# Nanobody design review: a glyoxalase-like target

The target is a glyoxalase-like domain-containing protein from Candidatus Bathyarchaeota archaeon.

Target sequence: MSYRLSDNINIETPNLEEAVQFYSEVLGLRIAEMGNNWAKFDTGKLNLYISRGRTLGPITEFHVEDIEKAKNRLMEKGCTVVRWEGKGKPCYIRDPFGFVFNLWEV

Starting nanobody, numbered sequentially along the chain: QWQLVESGGGLVQAGGSLRLSCTASGFTVSDYIIGWYRQTAGNEREWVAFISVRGRKFYADSVKGRFTISRDNAKNTVYLQMNSLKPEDTAVYYCATTEPIDDSPYHPKLYWGQGTPVTVSS

Predicted structure:
């Protein structure tokens, strides 16, 4: 089982529009795409997403071949599943140190 | 079921103006963020402007002060008013939004119109 770190990072905030304005106008990041509940910035080094939600993050992402096996193994190693609503949705895992990352099946 | 149709493109002289329209069917335009993008041949689509659900407007640096995005809820339409047009504004212009069920970060799916071509001659 391999976990491959992706170039995607997400930050969740209830104040999406204000955050998008801050990161684009104050920090000077270029908006690449935008949806109802997220914005994507192409920083040239990674894709930074800001999404609507509770304040959470930064949330890295690991790509896996089998998300059910990956989740089960991580739970055996002391992780917890924080959010999982099914395929095509984020799968948030909290590691034993309190940090949250996303799993995505490729 | 969902449809976005762009219109209003054409040929215009540098310094001129055009108003693009993006009319939605199958959903209410004010419930979703609507964005304008543009693409020149051989290049990636680039973001131009967004209007949020709350009505906040965002613009790419290259168009600030020249382009204005607006929304007419009665006509279920988003507009892009393009003033002081330059030859580098020549592109196919697309509007886009996210399907409700797939509006997630990391791997979003955008729903695109077919595009309306704009040519700005010198």
């Amino acid at each position: 089982m391999s976990y491959r770190l992706s170039d995607n990072i997400n930050i969740e905030t209830p104040n999406l529009e204000e955050a998008v304005q801050f990161y684009s106008e104050v920090l000077g990041l270029r908006i690449a795409e935008m949806g109802n509940n997220w914005a994507k910035f192409d920083t040239g080094k990674l894709n930074l997403y800001i999404s609507r939600g509770r304040t959470l993050g930064p949330i890295t992402e690991f790509h896996v071949e089998d998300i059910e096996k990956a989740k089960n193994r991580l739970m055996e190693k002391g992780c917890t599943v924080v959010r999982w609503e099914g395929k095509g949705k984020p799968c948030y895992i909290r590691d034993p140190f309190g940090f949250v990352f996303n799993l995505w099946e490729v | 079921q969902w449809q976005l149709v762009e219109s209003g493109g054409g040929l215009v002289q540098a310094g001129g103006s055009l108003r693009l329209s993006c009319t939605a069917s199958g959903f209410t335009v004010s419930d979703y963020i609507i964005g304008w993008y543009r693409q020149t041949a051989g290049n990636e689509r680039e973001w131009v402007a967004f209007i949020s659900v709350r009505g906040r407007k965002f613009y790419a640096d290259s168009v600030k002060g020249r382009f204005t995005i607006s929304r007419d809820n009665a006509k279920n339409t988003v507009y892009l008013q393009m003033n002081s047009l330059k030859p580098e504004d020549t592109a196919v212009y697309y509007c886009a939004t996210t399907e409700p069920i797939d509006d997630s970060p990391y791997h979003p799916k955008l729903y695109w119109g077919q595009g309306t071509p704009v040519t700005v001659s010198s």

Every structure and every gain, loss or tie described here is computed rather than measured.

## Candidate 1

The variant with Y to S at position 106 and H to N at position 107, modelled with the target, seems a weaker binder than the starting reference. In the reference's CDR3, Y106 rests against target N8, N10, E61 and N102, while H107 hydrogen-bonds to target E61 and touches W104. The variant cannot be placed reliably; its smaller side chains may cover these strands poorly.

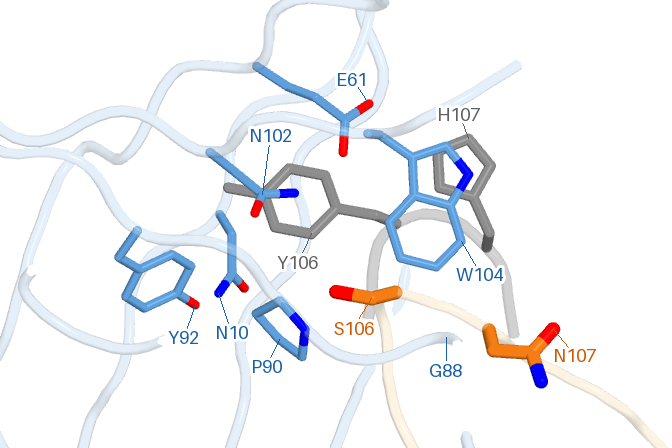
Y to S at position 106 and H to N at position 107 (old gray, new orange), with target N10, E61 and W104 in blue. Throughout, dashed lines are the polar contacts of just the one model drawn; the text goes by what most predictions agree on, which may be fewer bonds.

## Candidate 2

With T to F at position 98 and H to Y at position 107, predicted binding goes down sharply. Binder T98, in CDR3, lies against target G35, where a ring may not fit, and tyrosine may disturb the bond to target E61. No dependable structure separates these possibilities.

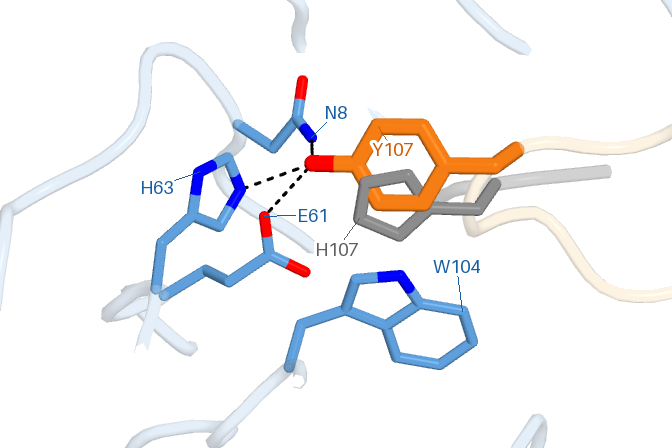
H to Y at position 107, with target E61, H63 and W104.

## Candidate 3

The model says P to N at position 105 weakens the interface. This CDR3 proline sits against target N10, Y49 and S51. The asparagine's placement is uncertain, but this particular reference may depend on proline's packing or rigidity.

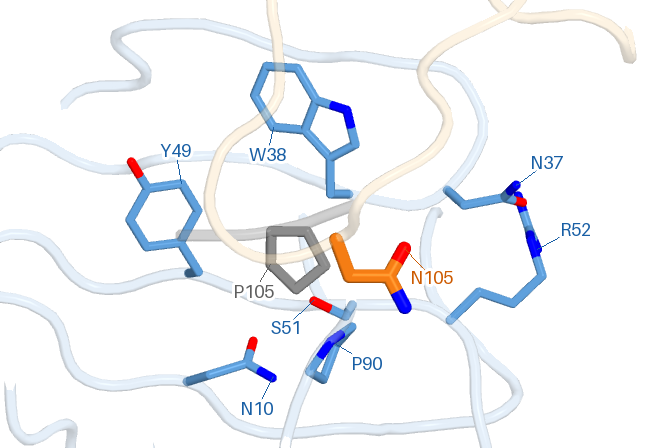
P to N at position 105, with target N10, Y49 and S51.

## Candidate 4

Following F to W at position 50 and D to A at position 103, predicted affinity decreases. In CDR2, F50 spans target I31, E33 and M34, whereas the bulkier tryptophan keeps only M34. In CDR3, alanine gives up the aspartate's hydrogen bonds to target N36, N37 and W38. Either loss could be responsible.

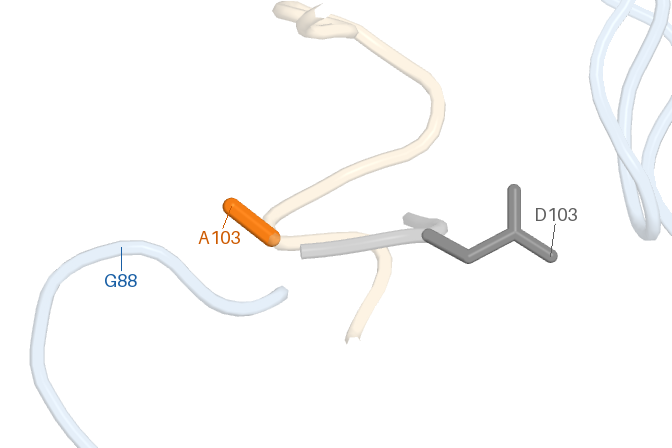
D to A at position 103, with target G88 and the old binder overlaid on the new pose.

## Candidate 5

Applied together, R to A at position 54 and H to L at position 107 are predicted to be highly detrimental. Alanine cannot form the CDR2 arginine's salt bridge to target E18, although it removes a like charge near target R52. Leucine's side chain cannot hydrogen-bond to target E61. The new arrangement is too uncertain to interpret further.

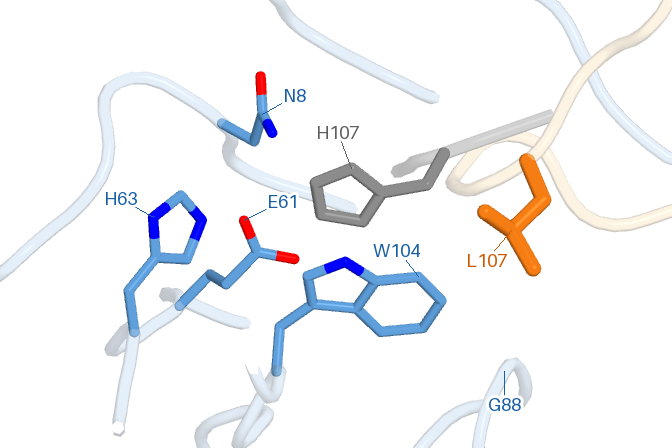
H to L at position 107, with target E61, H63 and W104.

## Candidate 6

After F to K at position 50, the modelled interface is plausibly far less stable. No convincing binding geometry emerges. Lysine puts a flexible, charged chain where a ring covers target I31 and M34, and burying charge on that hydrophobic patch is probably costly.

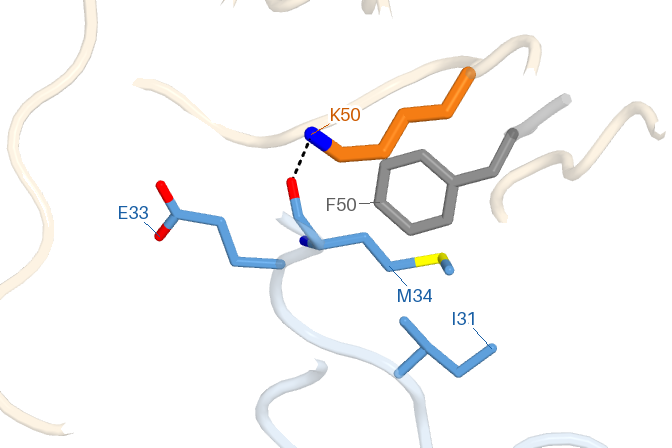
F to K at position 50, with target I31, E33 and M34.

## Candidate 7

Modelled in complex, the variant with D to S at position 103 and S to F at position 104 appears to bind more weakly. The new CDR3 ring leans on target W38, but binder S103 only grazes target K89. The added packing may not repay the lost hydrogen bonds to target N36, N37 and W38.

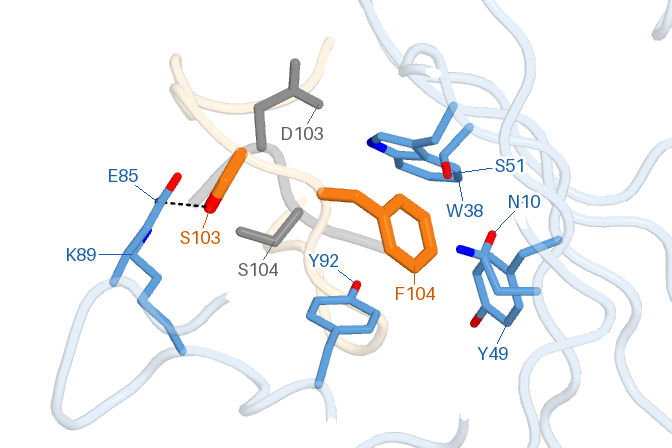
D to S at position 103 and S to F at position 104, with target W38 and K89 and the old binder overlaid on the new pose.

## Candidate 8

With T to D at position 98 and P to A at position 108, predicted binding goes up, and this becomes the reference. Binder D98 stays against target G35 and adds hydrogen bonds to target W38 and the N36 backbone. Binder A108, also in CDR3, keeps target W38 but loses Y49. A short carboxylate accepting hydrogen bonds could explain the gain, though neither replacement is isolated.

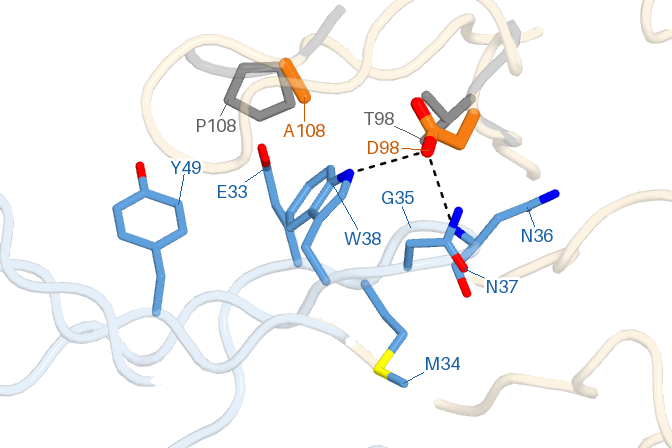
T to D at position 98 and P to A at position 108, with target G35, N36, W38 and Y49.

## Candidate 9

According to the model, D to M at position 98 greatly weakens the interface. The complex is poorly defined, but methionine is longer and lacks the oxygens that engage target N36 and W38. The site probably needs a compact polar group.

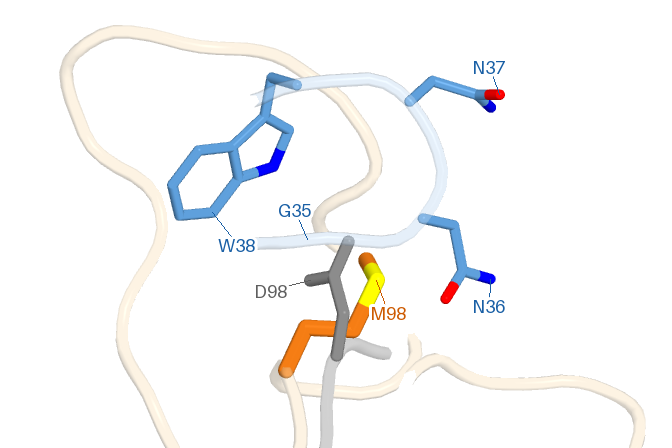
D to M at position 98, with target G35, N36 and W38.

## Candidate 10

Following I to H at position 33 and Y to V at position 106, computed affinity is roughly maintained, and the reference stands. In CDR1, histidine trades contact with target M34 for another hydrogen bond to N36. Valine retains target N8, N10 and Y49 but loses I9, I59, E61 and N102. Either the tyrosine ring is dispensable here or the histidine compensates.

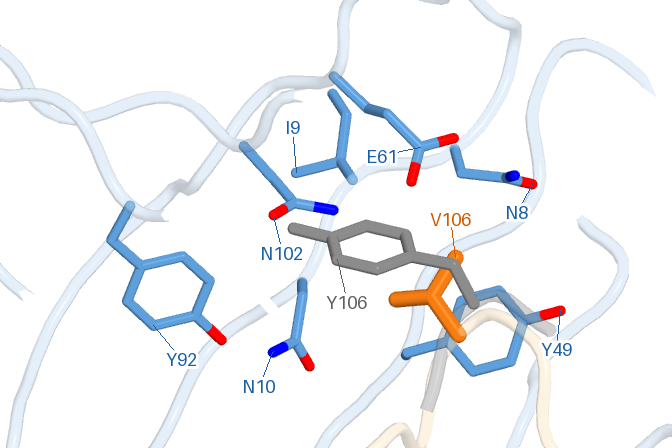
Y to V at position 106, with target N8, N10, Y49 and E61.

## Candidate 11

Applied alone, I to G at position 33 is predicted to benefit binding, and it is carried forward. Glycine sheds the packing against target M34, G35 and N36 but keeps its backbone hydrogen bond to N36. Binder framework W47 now reaches target A32 and M34, and binder F50 reaches target G35. Removing the branched side chain may let these aromatics settle closer.

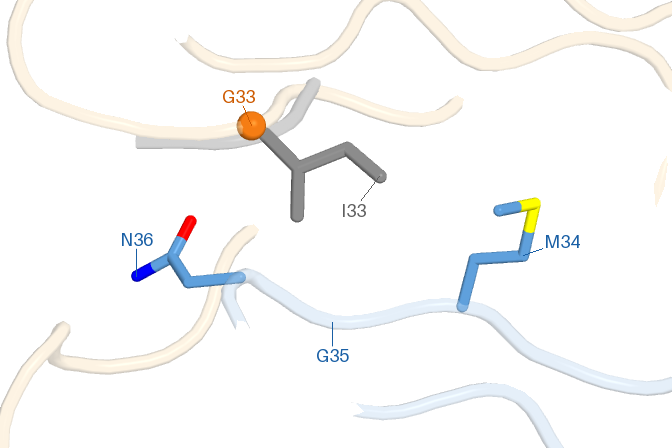
I to G at position 33, with target M34, G35 and N36.

## Candidate 12

After S to V at position 104 and H to R at position 107, the modelled interface is plausibly as stable as before; neither is kept. Arginine forms a salt bridge with target E61 and lies along Y49 and W104, apparently filling the histidine's role. Valine loses the serine's contact with target P90.

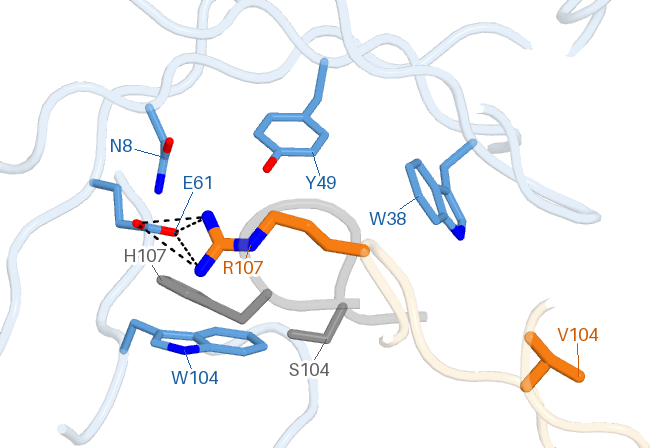
S to V at position 104 and H to R at position 107, with target Y49, E61 and W104 and the old binder overlaid on the new pose.

## Candidate 13

The modelled variant with G to S at position 33 and F to R at position 58 seems no different as a binder, so the reference stays. Serine still hydrogen-bonds to target N36. In CDR2, arginine preserves contact with target V20, Q21 and M34 and bonds to the E17 backbone, so its long chain may substitute for the ring.

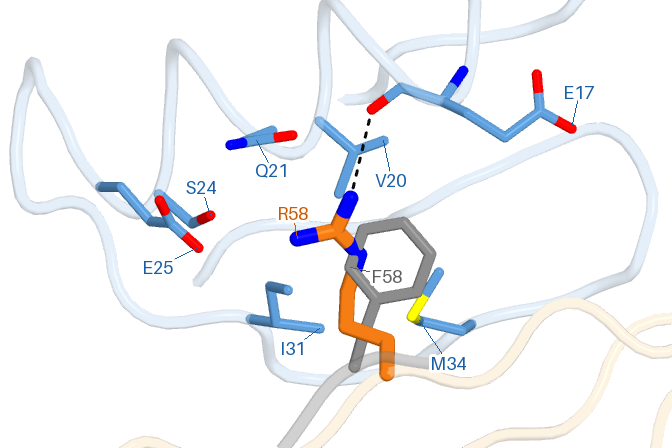
F to R at position 58, with target E17, V20, Q21 and M34.

## Candidate 14

With P to S at position 100, predicted binding stays put, and proline is retained. Either CDR3 residue merely brushes target N36, which probably explains the indifference.

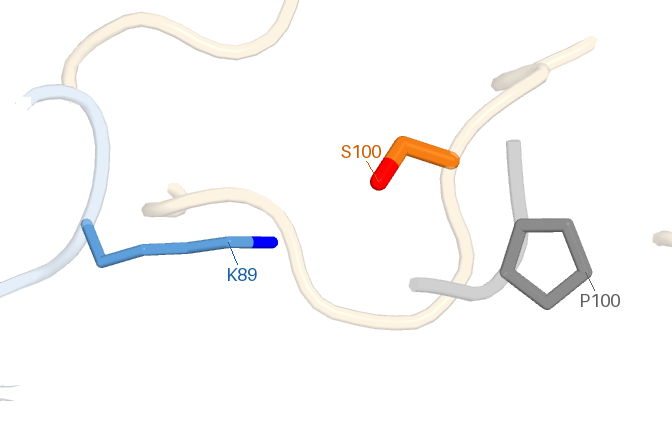
P to S at position 100, with target K89 and the old binder overlaid on the new pose.

## Candidate 15

The model says R to F at position 56 with P to N at position 105 strengthens the interface, making this the reference. In CDR2, phenylalanine gives up a hydrogen bond to target Q21 but lies across helix residues E17, E18 and Q21. Binder N105 exchanges target W38 and S51 for P90 and a hydrogen bond to the G88 backbone. The same asparagine alone is unfavorable in candidate 3, so either F56 outweighs it or the intervening replacements change its setting.

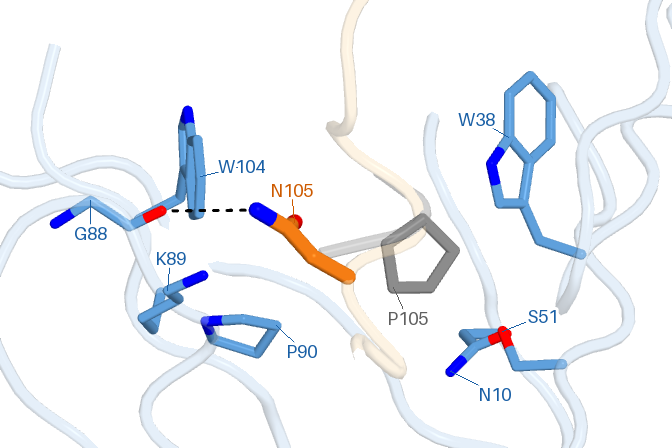
P to N at position 105, with target W38, S51, G88 and P90.

## Candidate 16

Following D to Q at position 98 and N to Q at position 105, predicted affinity decreases steeply. Binder Q105 finds hydrogen bonds to target N10, E12 and Y92, while binder Q98 loses those to target N36 and W38. Candidate 9 suggests position 98 is the likelier cause.

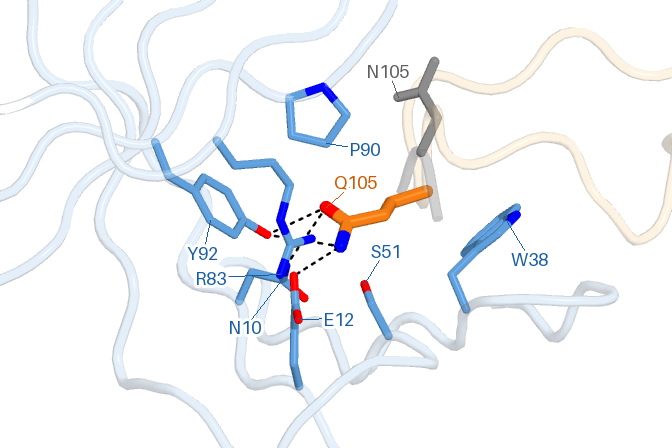
N to Q at position 105, with target N10, E12 and Y92.

## Candidate 17

Applied to this binder, F to R at position 50 is predicted to be highly detrimental. Arginine keeps target M34 and G35 and adds hydrogen bonds to M34 and N36, so its own contacts do not explain the drop. As with lysine, stripping water from a charge may cost more than the site returns.

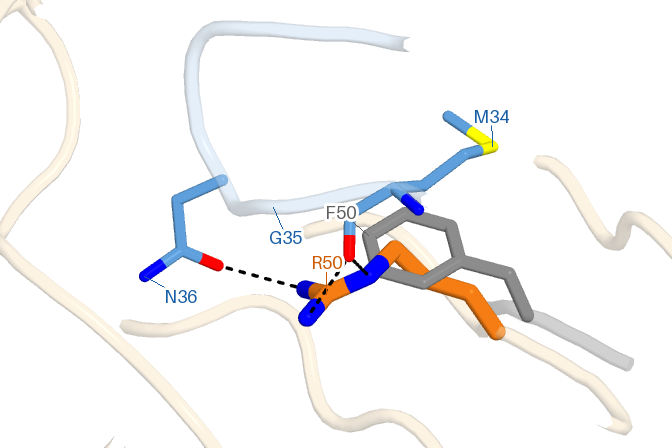
F to R at position 50, with target M34, G35 and N36.

## Candidate 18

After Y to R at position 106, the computed interface is plausibly less stable. Arginine keeps target Y49 and pairs with E61, but abandons N10 and N102. Since valine is tolerated in candidate 10 without reaching target N102, the lost N10 packing or the added charge may matter more.

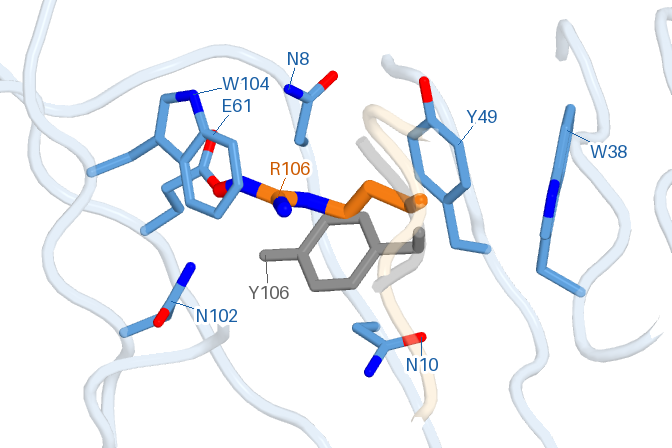
Y to R at position 106, with target N10, Y49, E61 and N102.

## Candidate 19

The variant with F to L at position 50 and F to K at position 56, modelled with the target, seems a much weaker binder. Leucine holds target M34 but loses G35; lysine hydrogen-bonds to target Q21 but loses E18. These modest changes hardly explain so large a drop, though flat rings may fit both surfaces better.

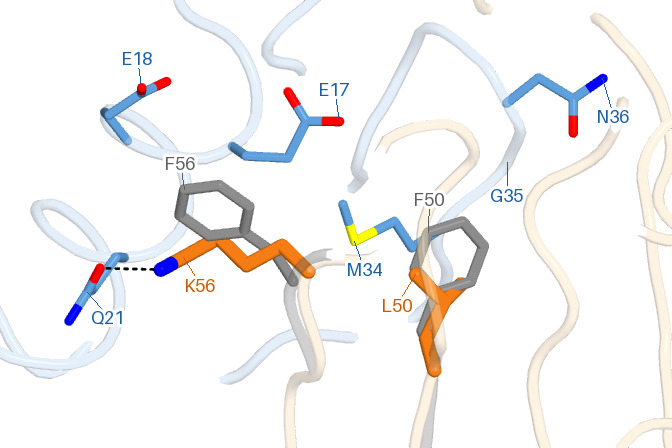
F to L at position 50 and F to K at position 56, with target E17, E18, Q21, M34 and G35.

## The resulting design

Candidate 15 is the best overall, predicted to bind far better than the start, with a confidently modelled interface. It carries I to G at position 33, R to F at position 56, T to D at position 98, P to N at position 105 and P to A at position 108.

Final sequence: QWQLVESGGGLVQAGGSLRLSCTASGFTVSDYGIGWYRQTAGNEREWVAFISVRGFKFYADSVKGRFTISRDNAKNTVYLQMNSLKPEDTAVYYCATDEPIDDSNYHAKLYWGQGTPVTVSS

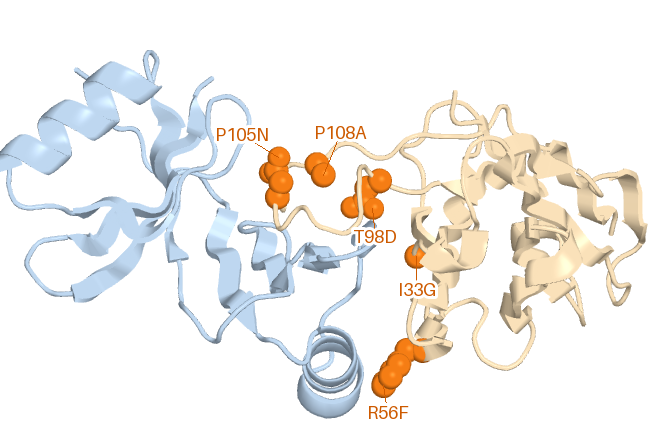
The whole final complex, target pale blue and binder pale orange, with side chains that differ from the start as orange spheres.

## What this target wants

The predictions favor a close fit along target I31 to W38. The clearest preferences are binder F50 over target M34 and G35, a short hydrogen-bond acceptor, binder D98, facing target N36 and W38, and glycine over isoleucine at binder position 33. Binder Y37, W47 and L110 complete this surface but are never varied.

On the target helix, the favored design lays binder F56 and F58 beside the salt-bridging R54. In CDR3, it uses Y106 to cover target N10 and Y49, and H107 to bond with target E61. Arginine appears tolerable at binder positions 58 and 107, though only paired replacements support this, and the value of N105 may depend on context.

The predictions argue against positive charge at binder positions 50 and 106, and against long or bulky side chains at 98. Extra hydrogen bonds or salt bridges do not by themselves signal better predicted binding.